A phenylalanine lay on the strand face of the target, a protein known as "Conserved domain protein". Isoleucine, valine and methionine side chains shared the site with it, along with polar residues such as glutamate and asparagine.

Target sequence: MKMAKETIYRYSLRTASNCWLGEVILTDSKEFFAMTDWGNFNYCWSIQEDIRKFILHLDEDYFSRKMFQSVSYQCSTKKMEDCCKRFASKVLPALKEAIKKELVNTEE

Starting design, an 83-residue minibinder: GEFRYVIRAELRPSADGRMYDAIIRVRQVGGESEYTVIVPNAEEVELSENYVFVAVHPDGDPRKNAIVVIRKADLEEALREAQ

Backbone model:
């Protein structure tokens, strides 16, 4: 039986020095999941636009707050919040660059 | 459909104790039937609105990283087909 087709976008993110940062999944259902050195994070946005284009417009503070909302087992709100800020500062720029490269390659 | 489902997941240490198995269970609210999926070599499982994401180490190699993505709708259908 063939299931309904759905697009999932995968990015293997690395630093400029080619060190692994994480694996990221984006879905047509506007979901985000990441497996990274700072932990694993997920979030689902209630949006109508392409999740890739949406992410390109996000600032790090907003992204960090959403990742903080997604964690379910924190013992210290401030400590986990700082972790989410570090996560966002490293992952979001790399993710945006990966998305930009993908979209530029498909525009033509 | 109008059926309501509960999907829950947990990590259970593997038999050799080196890693975890992600145990994903789906059942219908008010029902007794349950469908189970086991994802080996897991380090973490997370449920989102539409998916179950499992962070895994392929081949049990801690240097390899991958994400297993399972649609909740597919789990629900698997339960319906198993009844």
């Amino acid at each position: 039986m063939k299931m309904a087709k759905e697009t999932i976008y995968r990015y293997s993110l690395r630093t400029a020095s080619n060190c692994w940062l994480g694996e990221v999944i984006l879905t047509d259902s506007k979901e985000f999941f990441a497996m990274t050195d700072w932990g694993n994070f997920n979030y689902c946005w209630s949006i109508q636009e392409d999740i890739r284009k949406f992410i390109l417009h996000l600032d790090e503070d907003y992204f960090s707050r959403k990742m903080f909302q997604s964690v379910s087992y924190q013992c210290s709100t401030k400590k986990m919040e700082d972790c989410c800020k570090r996560f966002a500062s490293k992952v979001l720029p790399a993710l945006k660059e990966a998305i930009k490269k993908e979209l530029v390659n498909t525009e033509e | 459909g109008e059926f309501r489902y509960v999907i829950r997941a947990e990590l259970r240490p593997s038999a050799d104790g080196r890693m975890y198995d992600a145990i994903i269970r789906v059942r219908q609210v008010g029902g007794e039937s349950e469908y189970t999926v086991i994802v080996p070599n897991a380090e973490e499982v997370e449920l989102s609105e539409n998916y179950v994401f499992v962070a895994v180490h392929p081949d049990g190699d801690p240097r390899k990283n991958a994400i297993v993505v399972i649609r909740k709708a597919d789990l629900e259908e698997a339960l319906r087909e198993a009844q």

All structures and effects on binding came from a structure prediction model and its assessment of the interface; none was measured. Each mutant was made from the best design so far and compared with it, and mutations always refer to the binder.

E43N/Y51E removed a negative charge from the binder's third strand and replaced an aromatic ring with a carboxylate on the fourth. Neither old residue had assignable contacts, because the model could not place the starting design reliably. Predicted affinity was lower for the mutant. Its placement was also uncertain, so contacts could not explain the decline, and the starting design was kept.

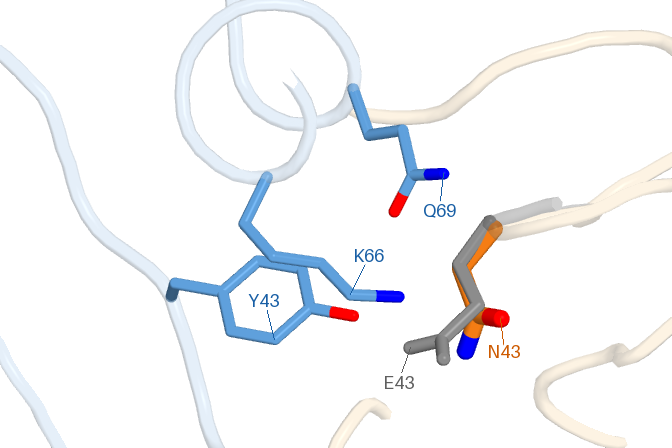
E43N, with the old binder laid onto the mutant's pose, showing the old side chain in gray, the new one in orange and target Y43, K66 and Q69 in blue. In every panel, a dashed line is a polar contact in that particular model; the description keeps to bonds found in a majority of the models.

E49P/R80F changed a loop glutamate and a helix arginine, again with no dependable contacts to start from. This mutant was predicted to bind far better and became the best design so far. It had a defined pose, in which binder P49 rested against target C44 while binder F80 made no consistent contact. Proline restricts the backbone and may have shaped the loop for docking, although neither mutation was tested alone.

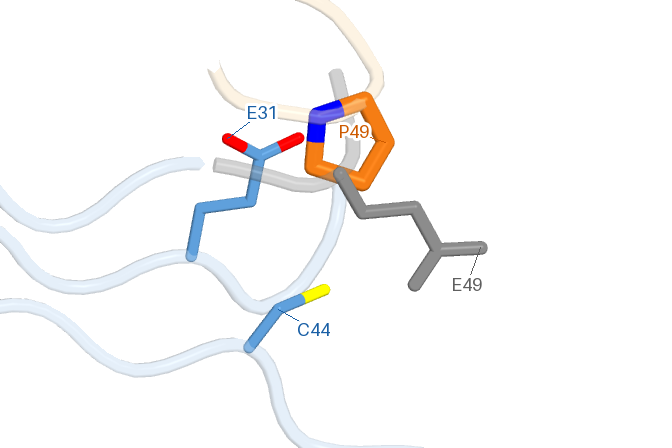
E49P, shown with target E31 and C44.

F53V shortened a fourth-strand side chain whose ring had packed against target I25 and F33. Predicted affinity decreased sharply, and F53 stayed. The model no longer settled on a pose, probably because valine was too small to cover the hydrophobic surface under the ring.

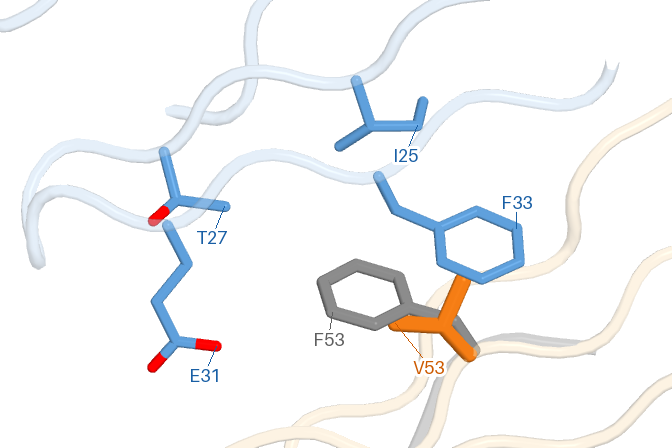
F53V laid onto the earlier design's pose, with target I25, T27, E31 and F33.

E44D removed a methylene from a third-strand glutamate that both touched target N40 and hydrogen-bonded to it. The mutation was predicted to be beneficial and was carried forward. Aspartate kept the hydrogen bond, though not the packing in this model. The shorter side chain may have given up less freedom of movement to form the same bond.

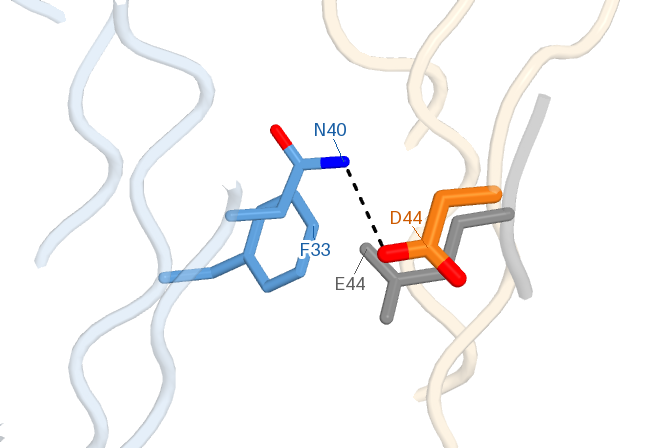
E44D beside target F33 and N40.

E46N/R71N put asparagines on the third and fifth strands, where binder E46 had leaned on target F33 and binder R71 had grazed target E6. Predicted affinity was about the same, and the pair was not kept. Binder N46 still touched target F33 and added packing and a hydrogen bond with target N42, while binder N71 remained marginal. The new bond may simply have replaced one to water.

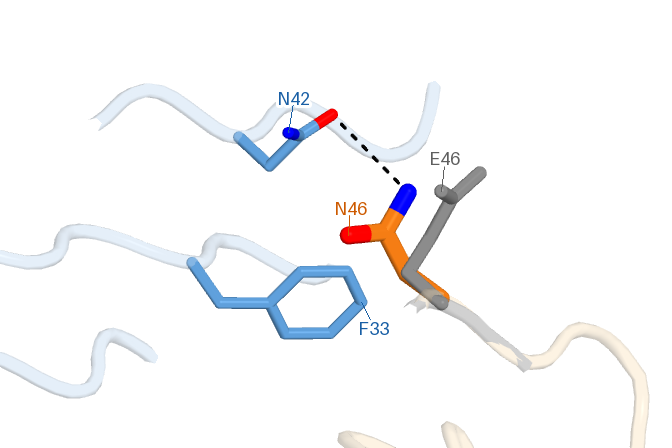
E46N with target F33 and N42.

E32K reversed the charge of a loop residue that had no persistent contact with the target. It was predicted to be neutral and was set aside. Lysine found no partner either, so the position was probably too remote for its charge to matter.

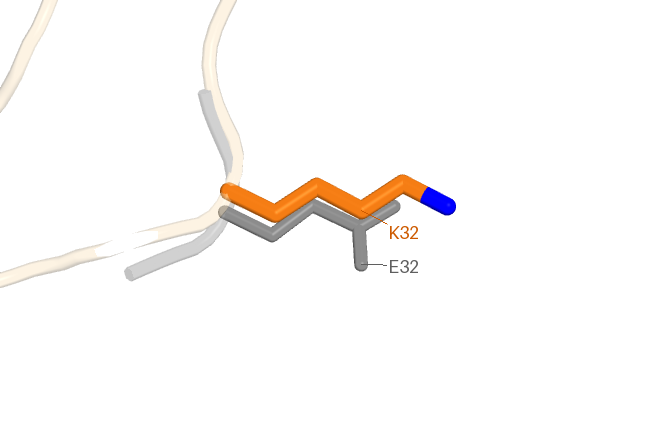
E32K, with no target residue near enough to be drawn.

S48K placed a long, positive side chain in the loop next to binder P49, where serine had hydrogen-bonded to target E31. By the model, this mutant was far less likely to bind, and serine was retained. No reliable pose emerged. Although lysine can pair with glutamate, it probably could not fit where the small hydroxyl had made its short-range bond.

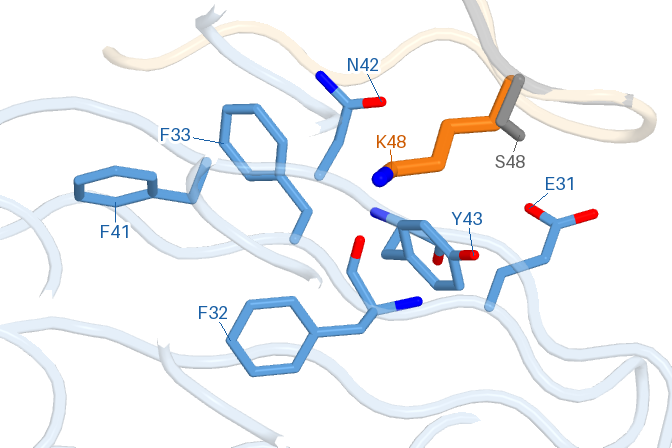
S48K laid onto the earlier design's pose, with target E31, F32, F33, F41, N42 and Y43.

Y51H exchanged one polar ring for another on the fourth strand. The tyrosine had hydrogen-bonded to target E6 and lain against target E6, I8, T27 and E31. Predicted affinity increased, making this the best design so far. Histidine let go of target E6, kept the other packing partners, and made both side-chain and backbone hydrogen bonds to target E31. Nearby, binder L47 gained a backbone hydrogen bond to target N42, and binder S48 and P49 closed against target E31, although binder N50 lost a hydrogen bond to it. The smaller ring seemed to let the whole loop seat more closely around that glutamate.

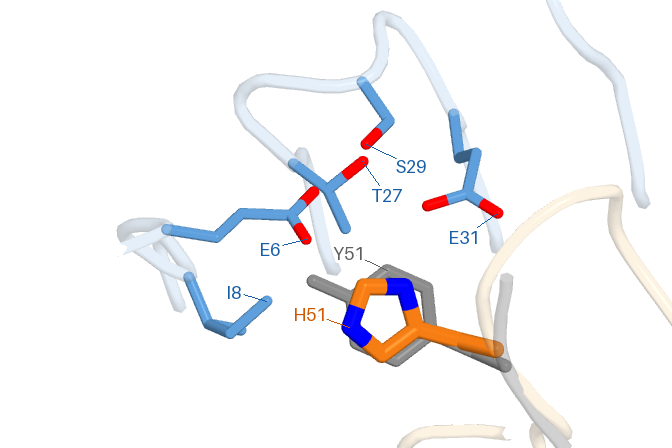
Y51H among target E6, I8, T27, S29 and E31.

E46A trimmed the third-strand glutamate, which by then lay against both target F33 and N42, to a methyl group. The mutant was predicted to bind about equally well and was not adopted. Alanine reached both target residues, suggesting that the carboxylate had contributed little.

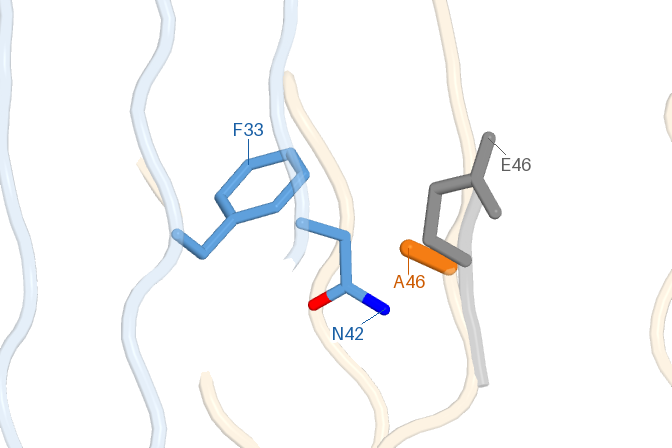
E46A next to target F33 and N42.

E46K reversed the charge over the same target residues, F33 and N42. Predicted affinity hardly moved, so glutamate stayed. Lysine preserved both contacts, which implied that this uncharged patch had no real preference for either sign.

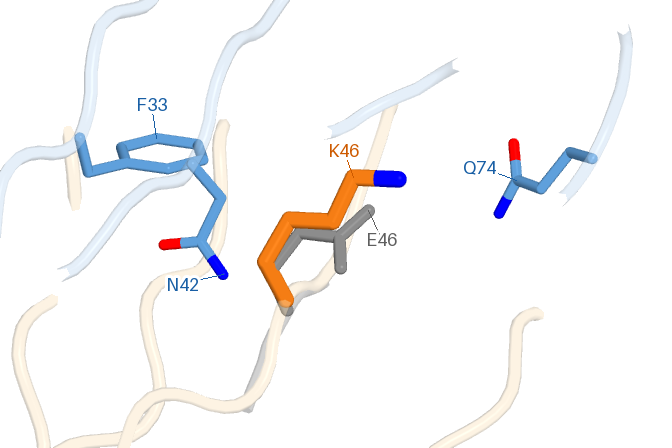
E46K with target F33, N42 and Q74.

N50R lengthened a loop residue that had touched and hydrogen-bonded to target S29 and made a backbone hydrogen bond with target E31. The mutation was predicted to be neutral and was left out. Arginine lost the bond to target S29 but packed against both residues and kept the backbone bond. Either the lost bond mattered little or the added packing offset it.

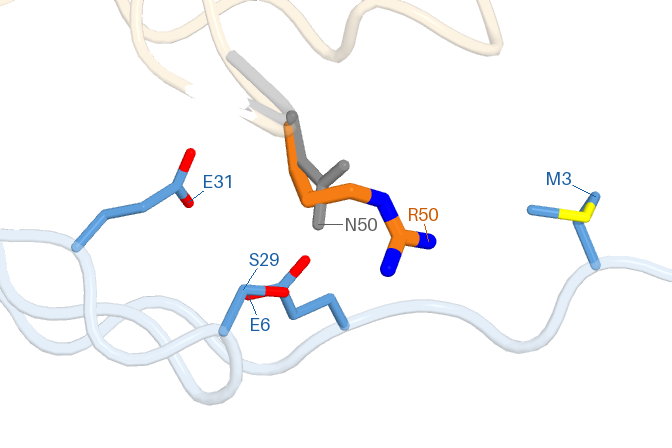
N50R near target M3, E6, S29 and E31.

F53I put a branched aliphatic side chain in place of the ring that contacted target I25, T27, E31 and F33. Predicted affinity was much lower, and the mutant was dropped. As with valine, the model could not dock it with confidence. Hydrophobicity alone appeared insufficient without the reach and flat face of the phenyl ring.

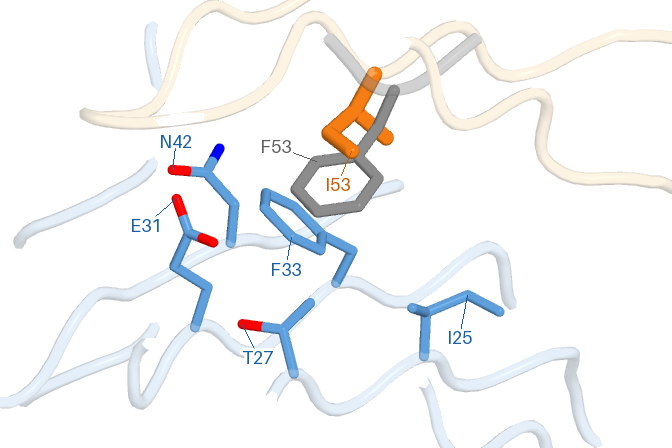
F53I with target I25, T27, E31, F33 and N42.

E46F introduced an aromatic ring where glutamate met target F33 and N42. The model found this mutant about as likely to bind as the best design so far, which stood. Phenylalanine touched the same residues, while the backbone hydrogen bond between binder L47 and target N42 disappeared. Any benefit from the ring may have been small or cancelled by that loss.

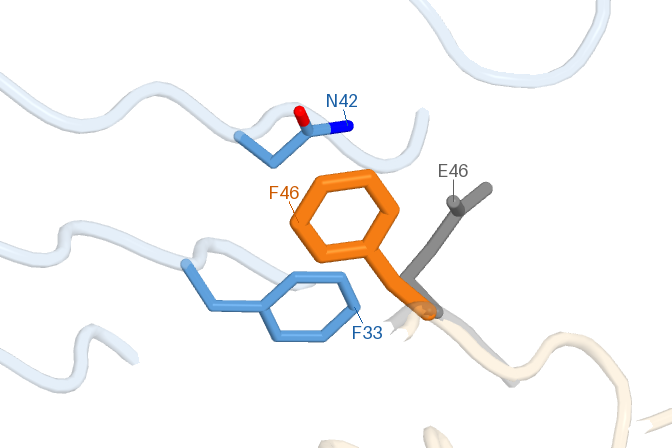
E46F alongside target F33 and N42.

E46G removed altogether the side chain that lay on target F33 and N42. Predicted affinity was essentially unchanged, and glycine was not taken forward. It only brushed those residues, and binder S48 switched its hydrogen bond from target E31 to target N42. Together with the other substitutions, this suggested that packing at binder position 46 added little.

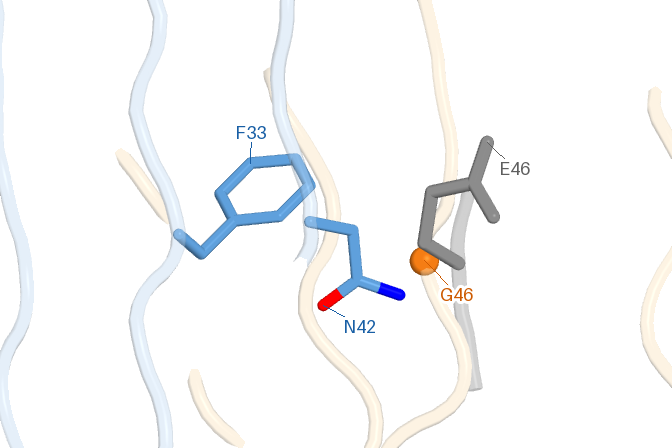
E46G, drawn with target F33 and N42.

N50F/H51F replaced neighbouring polar residues where the loop entered the fourth strand. Binder N50 had hydrogen-bonded to target S29 and E31, while binder H51 had bonded to target E31 and packed against it, I8 and T27. The double mutant was predicted to bind far worse and was discarded. It had no trustworthy pose, and the two effects could not be separated. One plausible cause was crowding the target E31 carboxylate with rings that could not hydrogen-bond, unlike the polar side chains accepted there earlier.

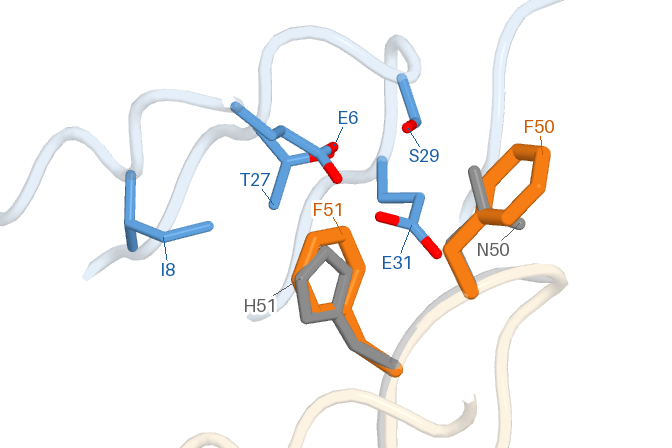
N50F/H51F laid onto the earlier design's pose, with target E6, I8, T27, S29 and E31.

F53W enlarged the ring that sat against target I25, T27, E31 and F33. Predicted affinity decreased steeply, so phenylalanine remained. Tryptophan still touched target I25, T27 and F33, but not E31. Binder H51 gained a hydrogen bond to target E6, whereas binder E46 lost its packing against target N42, binder L47 its backbone bond to that residue, and binder S48 its packing against target E31. The bulkier indole probably pushed the neighbouring strand and loop out of position.

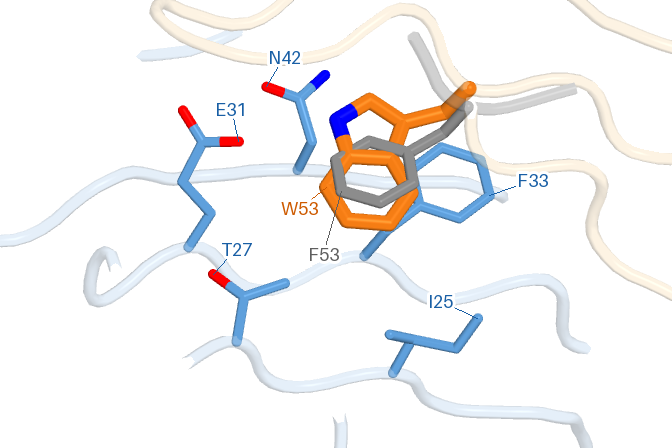
F53W amid target I25, T27, E31, F33 and N42.

The best design overall was E44D/E49P/Y51H/R80F, which had a confidently modelled interface and was predicted to bind far better than the start.

Its sequence: GEFRYVIRAELRPSADGRMYDAIIRVRQVGGESEYTVIVPNAEDVELSPNHVFVAVHPDGDPRKNAIVVIRKADLEEALFEAQ

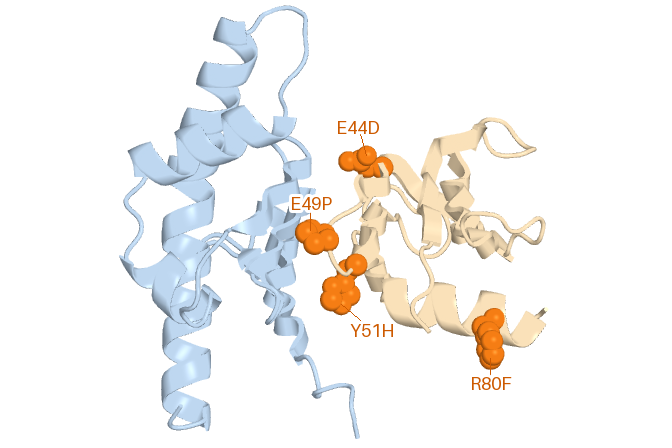
The whole final complex, with the target in pale blue, the binder in pale orange and the side chains that differ from the start as orange spheres.

For this target, the predictions favored a closely fitted hydrophobic centre, with phenylalanine at binder position 53 over target I25 and F33. Binder A55, N65, I67 and V69 extended the covered surface, which included target W20 and M35, and binder I67 made a backbone hydrogen bond to target R10, but these positions were not varied. Around target E31, the model favored a compact, largely polar binder segment: serine at 48, histidine over tyrosine at 51, and probably proline at 49, whose effect was never separated from R80F. Opposite target N40, it preferred aspartate to glutamate at binder position 44.

The changes to avoid, by these predictions, were a branched aliphatic side chain or a larger ring at binder position 53, lysine at 48, and phenylalanines together at 50 and 51. Binder position 46 accepted small, aromatic and charged residues despite touching the target, position 50 accepted arginine, and position 32 accepted a charge reversal, all with little change in predicted affinity.